The target was a bacterial pyridoxamine 5'-phosphate oxidase N-terminal domain-containing protein: MTNTSPPAAQVWSPATRTTFLRQMRIPLRLAVVTSGGWPLVMSLWYLYENERLYCATQRTAKIVAHLRRDPRCAFEVAGDQPPYRGVRGRGKASISPTGGAEVLTRLLERYLGGTSSALAKRLLAHSADEVVIEIEPVAVTTWDYTARMRGSLLDYHTTP

The starting binder was a 67-residue minibinder: GLQAEFERKKAKFLAGLERKGNPKRKMLEEMVAEVDALPTARQKLAGAVVIANQQFDAGVLDPDEIN

Computed backbone of the complex, before any changes:
Amino acid sequence: MTNTSPPAAQVWSPATRTTFLRQMRIPLRLAVVTSGGWPLVMSLWYLYENERLYCATQRTAKIVAHLRRDPRCAFEVAGDQPPYRGVRGRGKASISPTGGAEVLTRLLERYLGGTSSALAKRLLAHSADEVVIEIEPVAVTTWDYTARMRGSLLDYHTTP
Amino acid sequence: GLQAEFERKKAKFLAGLERKGNPKRKMLEEMVAEVDALPTARQKLAGAVVIANQQFDAGVLDPDEIN
Repeated sequence: MTNTSPPAAQVWSPATRTTFLRQMRIPLRLAVVTSGGWPLVMSLWYLYENERLYCATQRTAKIVAHLRRDPRCAFEVAGDQPPYRGVRGRGKASISPTGGAEVLTRLLERYLGGTSSALAKRLLAHSADEVVIEIEPVAVTTWDYTARMRGSLLDYHTTP
Repeated sequence: GLQAEFERKKAKFLAGLERKGNPKRKMLEEMVAEVDALPTARQKLAGAVVIANQQFDAGVLDPDEIN
């Protein structure tokens, strides 16, 4: 069936959502509740598997203290180039004191292409202090403007 | 593109580090050099996230310098 008005953003199947989350090398934006009630938003590298998001960070990171107190969070992974598309949702976070070195290694492979760079070696030197933030999605929405942006791609083609 | 975005973020971040009172300035400057040495713009932008988070946790925070 052909839609004669501008196409609505597509509702992705779980498989399409999983493919997007596994392909992206753009960080997760994670919003958490602080003690004063104001949200804090930070970007974190993530892995997606078992229908959950996994981040690693130092046990002393401020975001860890916030999530231990209040596990409610919101997250977003959004493409930064046309066509614009992404996944947004709410989740519950849990903090695991073990497994952080393994998750960090996988994140280095995913985001930096390996573990041999000076930056990767610096991060691995402190890997014993990494904890895992595991995020169980509670509600998820998606947007995908691929069809809508086909009609205006000429306007974008001349922009660097 | 992505490289231009990285260069803008790097310049903004380094200018912010010149402020007094940053207890981890030397470490953060070393990390900027390590990020700058990564082979692709996408990897550099990913590395910039780590630097921003380390600065935030060090307690020296300027929202304009962290974006």

The site combined a strand running from target Leu40 to Leu44, nearby loops bearing Pro27, Trp45 and Asp80, and a helical patch including Tyr111, Leu112, Leu119, Arg122 and Leu123. Binder helix 2 faced target Arg122, while helix 3 lay across target Trp45 and the strand, reaching Lys62. All structures and outcomes here came from computation, and none was measured in an assay.

As a result of Glu5Arg/Met27Glu/Val35Ala, predicted affinity increased. Binder residue 5, in helix 1, had made no steady contact, but as arginine it formed a salt bridge with target Asp80. In helix 2, Met27 had only grazed target Arg122, whereas Glu27 paired with it, and position 35 stayed at the fringe of target Leu119. The binder's terminal Asn67 also gained hydrogen bonds to target Ser43 and the Val41 backbone. Better charge complementarity was a plausible cause, though no replacement was isolated. This mutant became the incumbent.

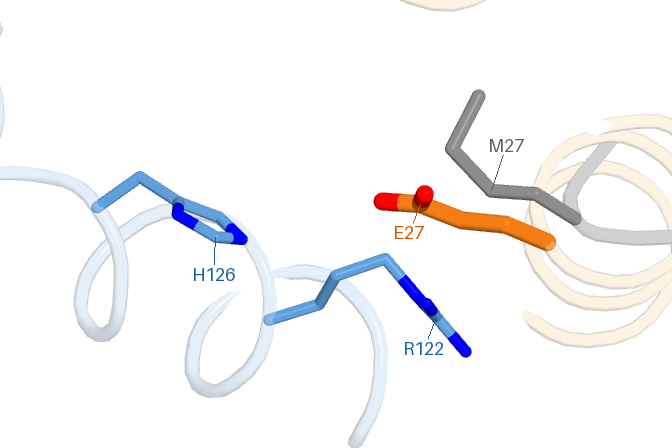
Met27Glu beside target Arg122 and His126, with the old side chain gray, the new one orange and target residues blue. The close-ups each come from a single predicted structure, whose polar contacts are dashed; the discussion ignores those that don't recur across predictions.

For Ile66Met, predicted binding was lower. In the binder's tail, isoleucine had brushed target Leu40, Val41 and Met42. Methionine found no steady contact, and neighbouring Asn67 lost its hydrogen bonds, suggesting that the more flexible side chain held the tail less well against the strand.

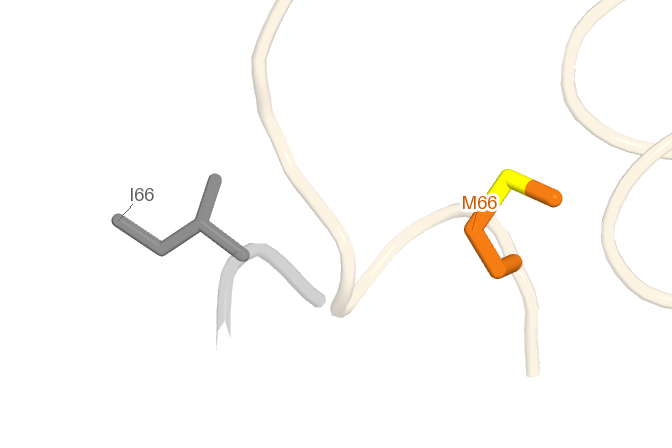
Ile66Met, with the old binder laid onto the new pose and no target residue near enough to draw.

The Glu30Tyr mutant showed parity with the incumbent in modelled binding. This helix 2 position traded its salt bridge with target Arg122 for packing against the same residue, while binder Glu27 added a hydrogen bond to target His126. With other acids still around the arginine, this charge appeared dispensable. The incumbent was retained.

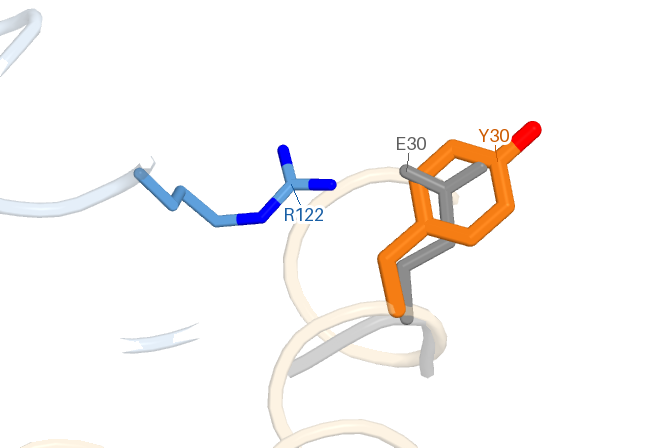
Glu30Tyr beside target Arg122.

The predicted outcome of Gly47Met for engagement of the target was a loss. The helix 3 glycine had made only slight contact with target Trp45, Leu112 and Leu119. Methionine packed against these and Leu123, but binder Arg42 lost its salt bridge to target Asp80. The added bulk may have kept the helix from seating closely.

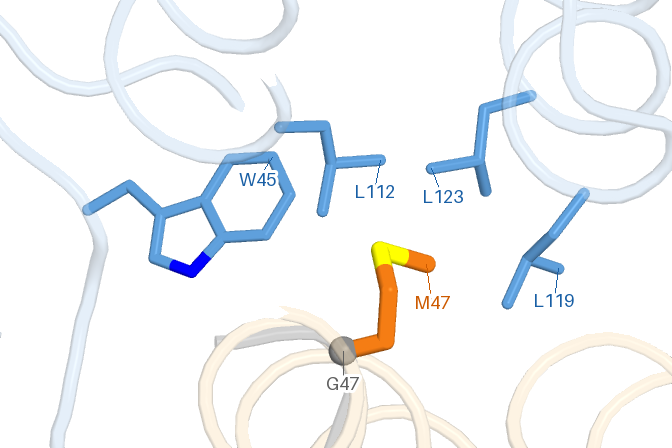
Gly47Met among target Trp45, Leu112, Leu119 and Leu123.

With Gln43Trp, computed affinity decreased. Binder Gln43, in helix 3, had packed on target Leu112 and hydrogen-bonded to its backbone. Tryptophan lay against target Leu112 and Gly113 without that bond. Binder Glu27 and Arg42 also lost their salt bridges, and Asn67 its bond to target Val41, so the large ring probably disturbed the wider fit.

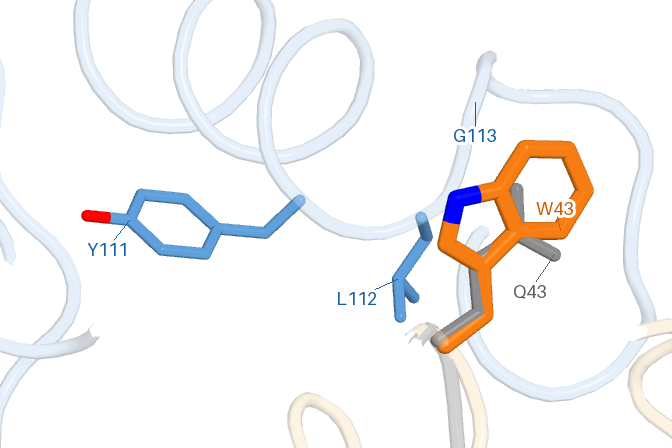
Gln43Trp beside target Tyr111, Leu112 and Gly113.

For Gly16Ala, predicted binding was higher. Neither residue at this helix 1 position made steady contact with the target, so the contacts offered no explanation. Alanine favors helices more than glycine does and may have steadied the binder's fold. The replacement was carried forward into the new incumbent.

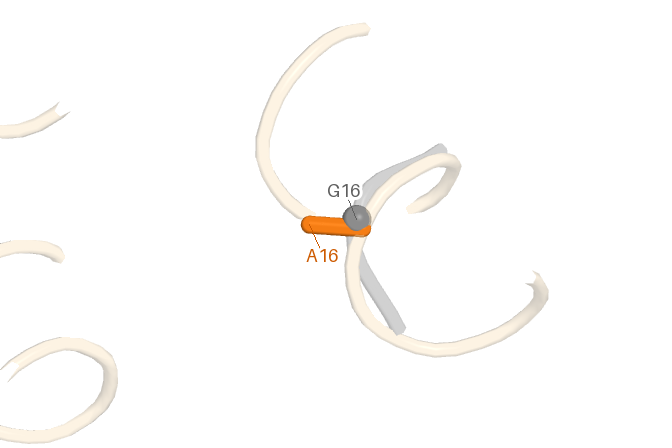
Gly16Ala, with no target residue near enough to draw.

Modelled binding of the Glu27Gln/Ala46Tyr/Gly47Phe mutant fell short of the incumbent's. Binder Gln27 gave up the salt bridge to target Arg122. In helix 3, Tyr46 kept alanine's contacts with target Trp45 and Tyr111 and reached Arg25 and Pro27, while Phe47 packed on target Trp45, Leu119 and Leu123. Binder Val49, however, came away from Trp45. Crowding by the rings, the missing charge or both could have been responsible.

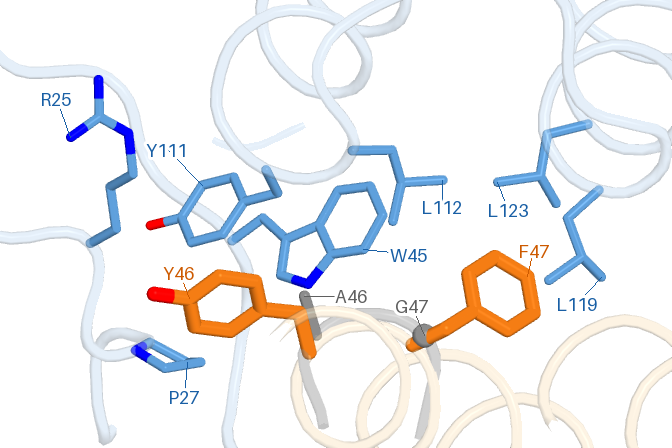
Ala46Tyr and Gly47Phe among target Arg25, Pro27, Trp45, Tyr111, Leu112, Leu119 and Leu123.

The outcome of Arg5Gln for predicted engagement was essentially no change. The salt bridge to target Asp80 dwindled to a glancing contact, and binder Arg42 gained packing on target Arg25. Since Arg42 still paired with Asp80, the bridge from helix 1 seemed to add little. Arg5 stayed in the incumbent.

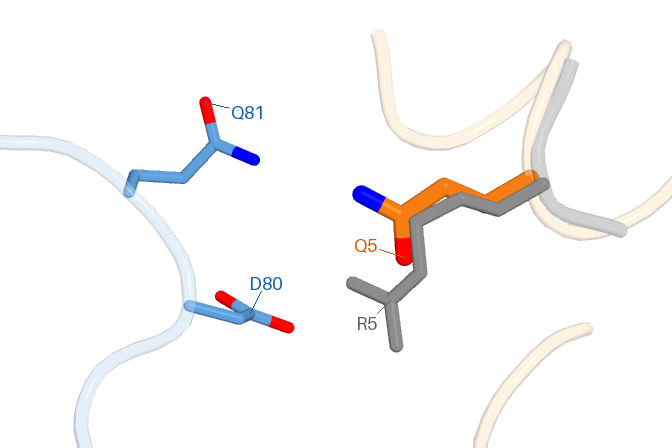
Arg5Gln near target Asp80 and Gln81.

As a result of Glu30Asn/Ala35Phe/Leu38Trp, predicted affinity dropped sharply. Binder Glu30 had paired with target Arg122, Ala35 had skimmed Leu119, and Leu38, in the loop after helix 2, had lightly touched target Leu112, Ser117 and Leu119. The mutant could not be placed reliably, so its contacts were unknown. As position 30 had already tolerated losing its charge, the aromatic rings were the likelier cause.

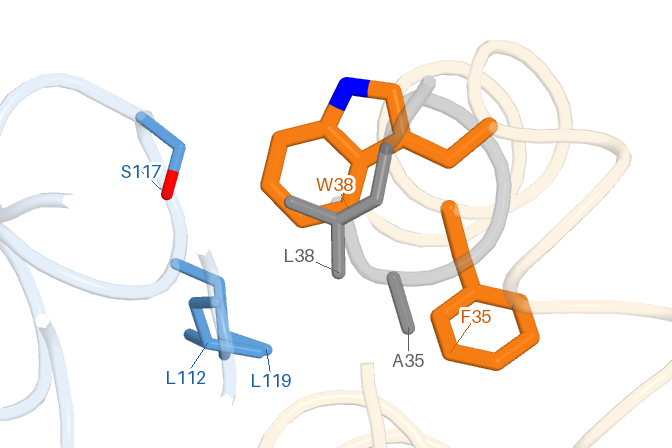
Leu38Trp and Ala35Phe laid onto the earlier design's pose, near target Leu112, Ser117 and Leu119.

For Phe56Tyr, computed binding was steady. At this helix 3 position, either ring packed on target Leu40, Met42 and Lys62, and the backbone hydrogen bond to Lys62 persisted. The hydroxyl brought no evident benefit, and the incumbent kept Phe56.

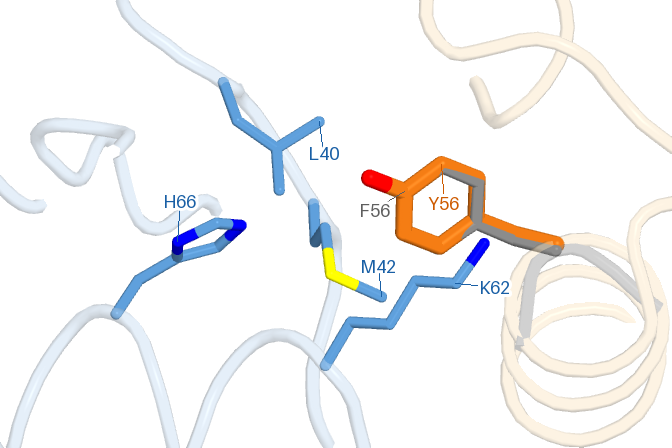
Phe56Tyr among target Leu40, Met42, Lys62 and His66.

In predicted binding, the Gln54His/Phe56Leu/Asn67Ala mutant registered a loss relative to the incumbent. Binder position 54 remained marginal to target Leu123. Leu56 only grazed target Met42 and Lys62, giving up the ring's packing and the backbone bond, and Ala67 could not supply asparagine's hydrogen bonds to the strand. Binder Glu27 also lost its salt bridge. Weaker anchoring at 56 and 67 was a reasonable explanation, though their shares could not be separated.

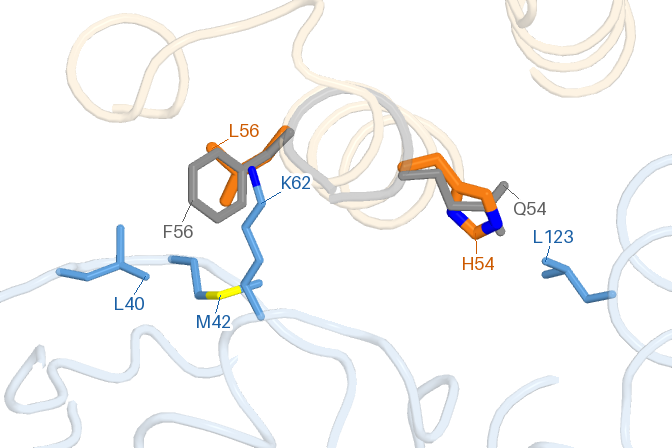
Phe56Leu and Gln54His with target Leu40, Met42, Lys62 and Leu123.

The modelled outcome of Glu27Gln/Leu38Phe/Asn53Gln for engagement was a large loss. Binder Gln27 packed on target Arg122 without a salt bridge, and Phe38 pressed against target Tyr111 and Leu112. In helix 3, Gln53 still met target Met42 but lacked asparagine's hydrogen bond to the Ser43 backbone. Binder Ala46 and Val49 stopped packing on target Trp45, and Gln43 on Leu112, as though the larger side chains had together shifted the helix.

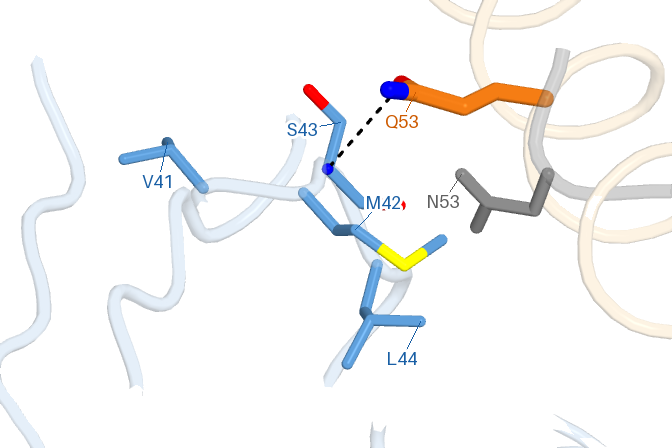
Asn53Gln beside target Val41, Met42, Ser43 and Leu44.

Following Leu38Val/Arg42Tyr/Gln43Thr, predicted affinity fell steeply, and no dependable bound structure emerged. Besides shortening the binder's loop leucine, the mutant removed Arg42, which had packed on target Ile26 and paired with Asp80, and Gln43, which had bonded to the target Leu112 backbone. Tyrosine lacks the charge and threonine the reach, so the start of helix 3 may have lost its hold.

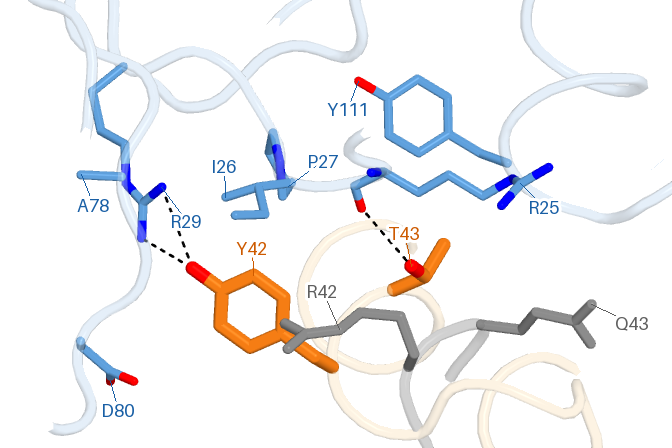
Arg42Tyr and Gln43Thr with target Arg25, Ile26, Pro27, Arg29, Ala78, Asp80 and Tyr111.

For Gly47Met, now on the incumbent carrying Ala16, predicted binding was lower. Methionine again turned glycine's light contacts into packing on target Trp45, Leu112, Leu119 and Leu123. This time the binder's Arg42 salt bridge survived, which made bulk at position 47 the more consistent explanation.

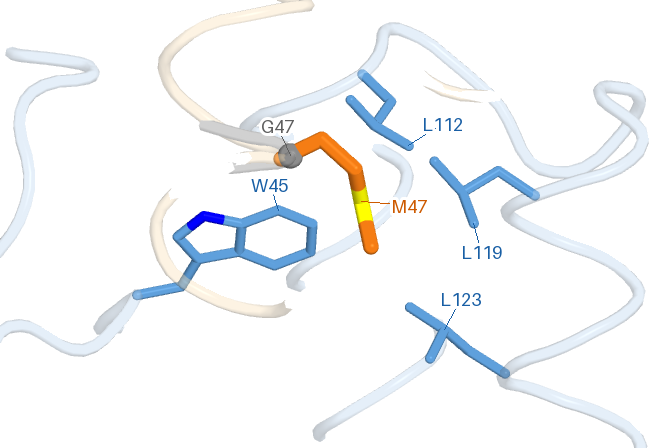
Gly47Met in the Ala16 background, among target Trp45, Leu112, Leu119 and Leu123.

The Glu34Leu mutant fell far below the incumbent in computed binding. In helix 2, leucine preserved glutamate's packing on target Ala118 and Leu119 but could not pair with Arg122. Binder Met31 also lost its packing on target Leu119, and Val49 on target Leu44 and Trp45. Unlike the acid at 30, this one appeared to position the binder as a whole.

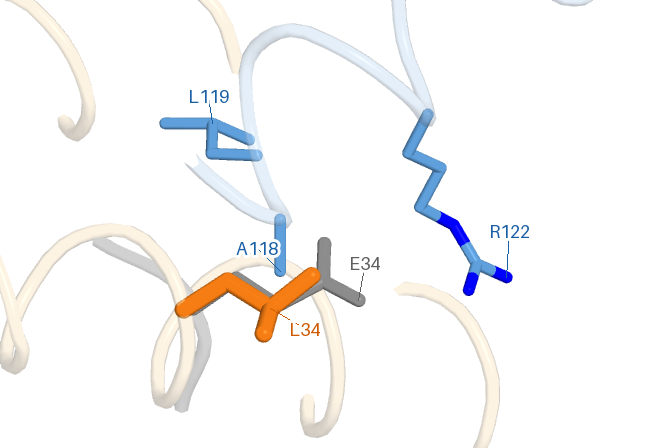
Glu34Leu beside target Ala118, Leu119 and Arg122.

The predicted outcome of Glu30Arg/Glu34Asp/Ile66Leu for engagement was no appreciable change. Binder Asp34 kept both the packing and the salt bridge to target Arg122. Arg30 merely packed on that arginine, Glu27 lost its bridge, and Leu66 went beyond isoleucine's light touch to pack on target Met42. An acid at 34 thus seemed sufficient, although the tail contact may have offset a cost. The incumbent stood.

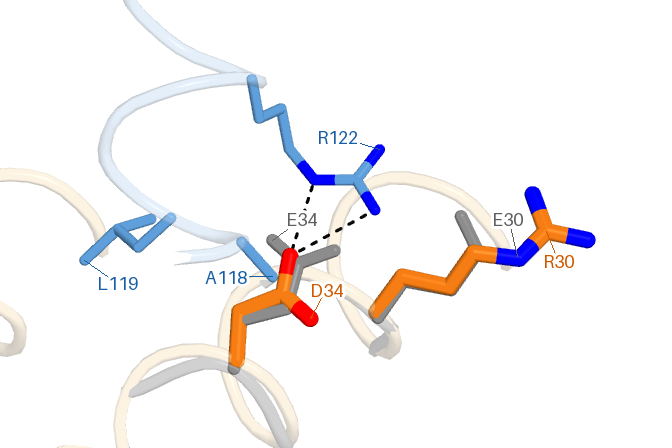
Glu34Asp and Glu30Arg near target Ala118, Leu119 and Arg122.

As a result of Glu27Pro/Glu34Asn/Val49Ile, modelled affinity decreased. Both replacements in binder helix 2 removed salt bridges to target Arg122, although Asn34 still packed on target Ala118 and Leu119, and proline may also have strained the helix. Binder Ile49 kept valine's contacts with target Pro27, Ser43 and Trp45 but lost Leu44. The decline fitted a need for charge at 34 without isolating it.

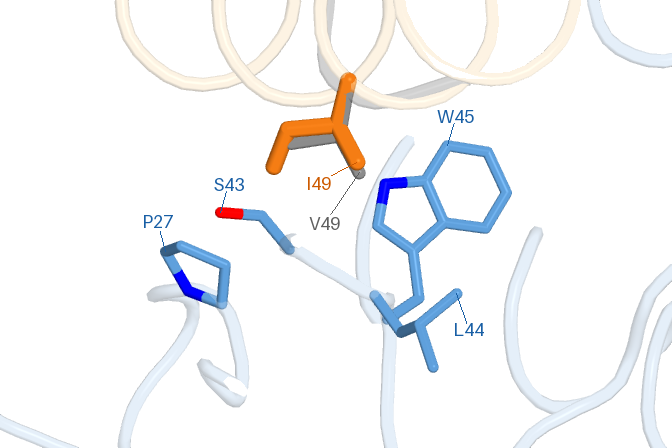
Val49Ile among target Pro27, Ser43, Leu44 and Trp45.

The best design carried Glu5Arg/Gly16Ala/Met27Glu/Val35Ala. It had a confidently modelled interface and was predicted to bind far better than the start: GLQARFERKKAKFLAALERKGNPKRKELEEMVAEADALPTARQKLAGAVVIANQQFDAGVLDPDEIN

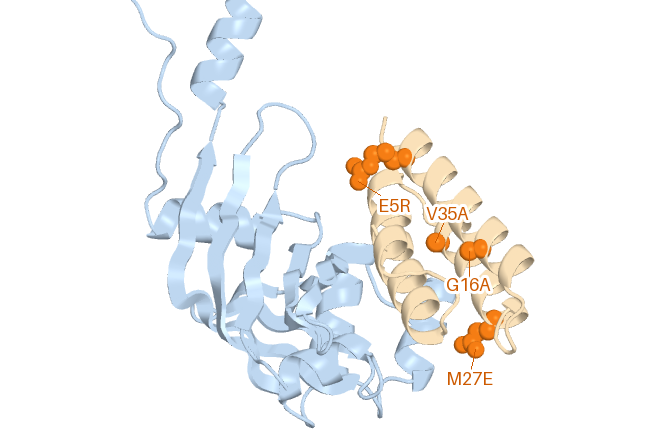
The final complex, with the target pale blue, the binder pale orange and side chains that differ from the start as orange spheres.

Overall, the predictions favored an acid at binder position 34 facing target Arg122, with the acids at 27 and 30 in more dispensable supporting roles. They favored keeping binder Arg42 against target Asp80, and Gln43 and Asn53 for their bonds to the target backbone, although Arg42 and Asn53 were only changed alongside other residues. Over target Trp45, the preferred surface was compact, with binder Ala46, Gly47, Val49 and Val50. An aromatic ring at binder position 56 suited target Leu40, Met42 and Lys62, and Asn67 bonded to the strand, with isoleucine or possibly leucine before it. Away from the interface, alanine was preferred to glycine at binder position 16.

The models disfavored removing the charge at 34, methionine at 47 or 66, tryptophan at 43, and combinations that put aromatic rings at 35, 38, 46 or 47. Extra hydrophobic contact repeatedly came with weaker predicted binding, so a close fit with well-placed polar groups appeared to suit this target better than added bulk.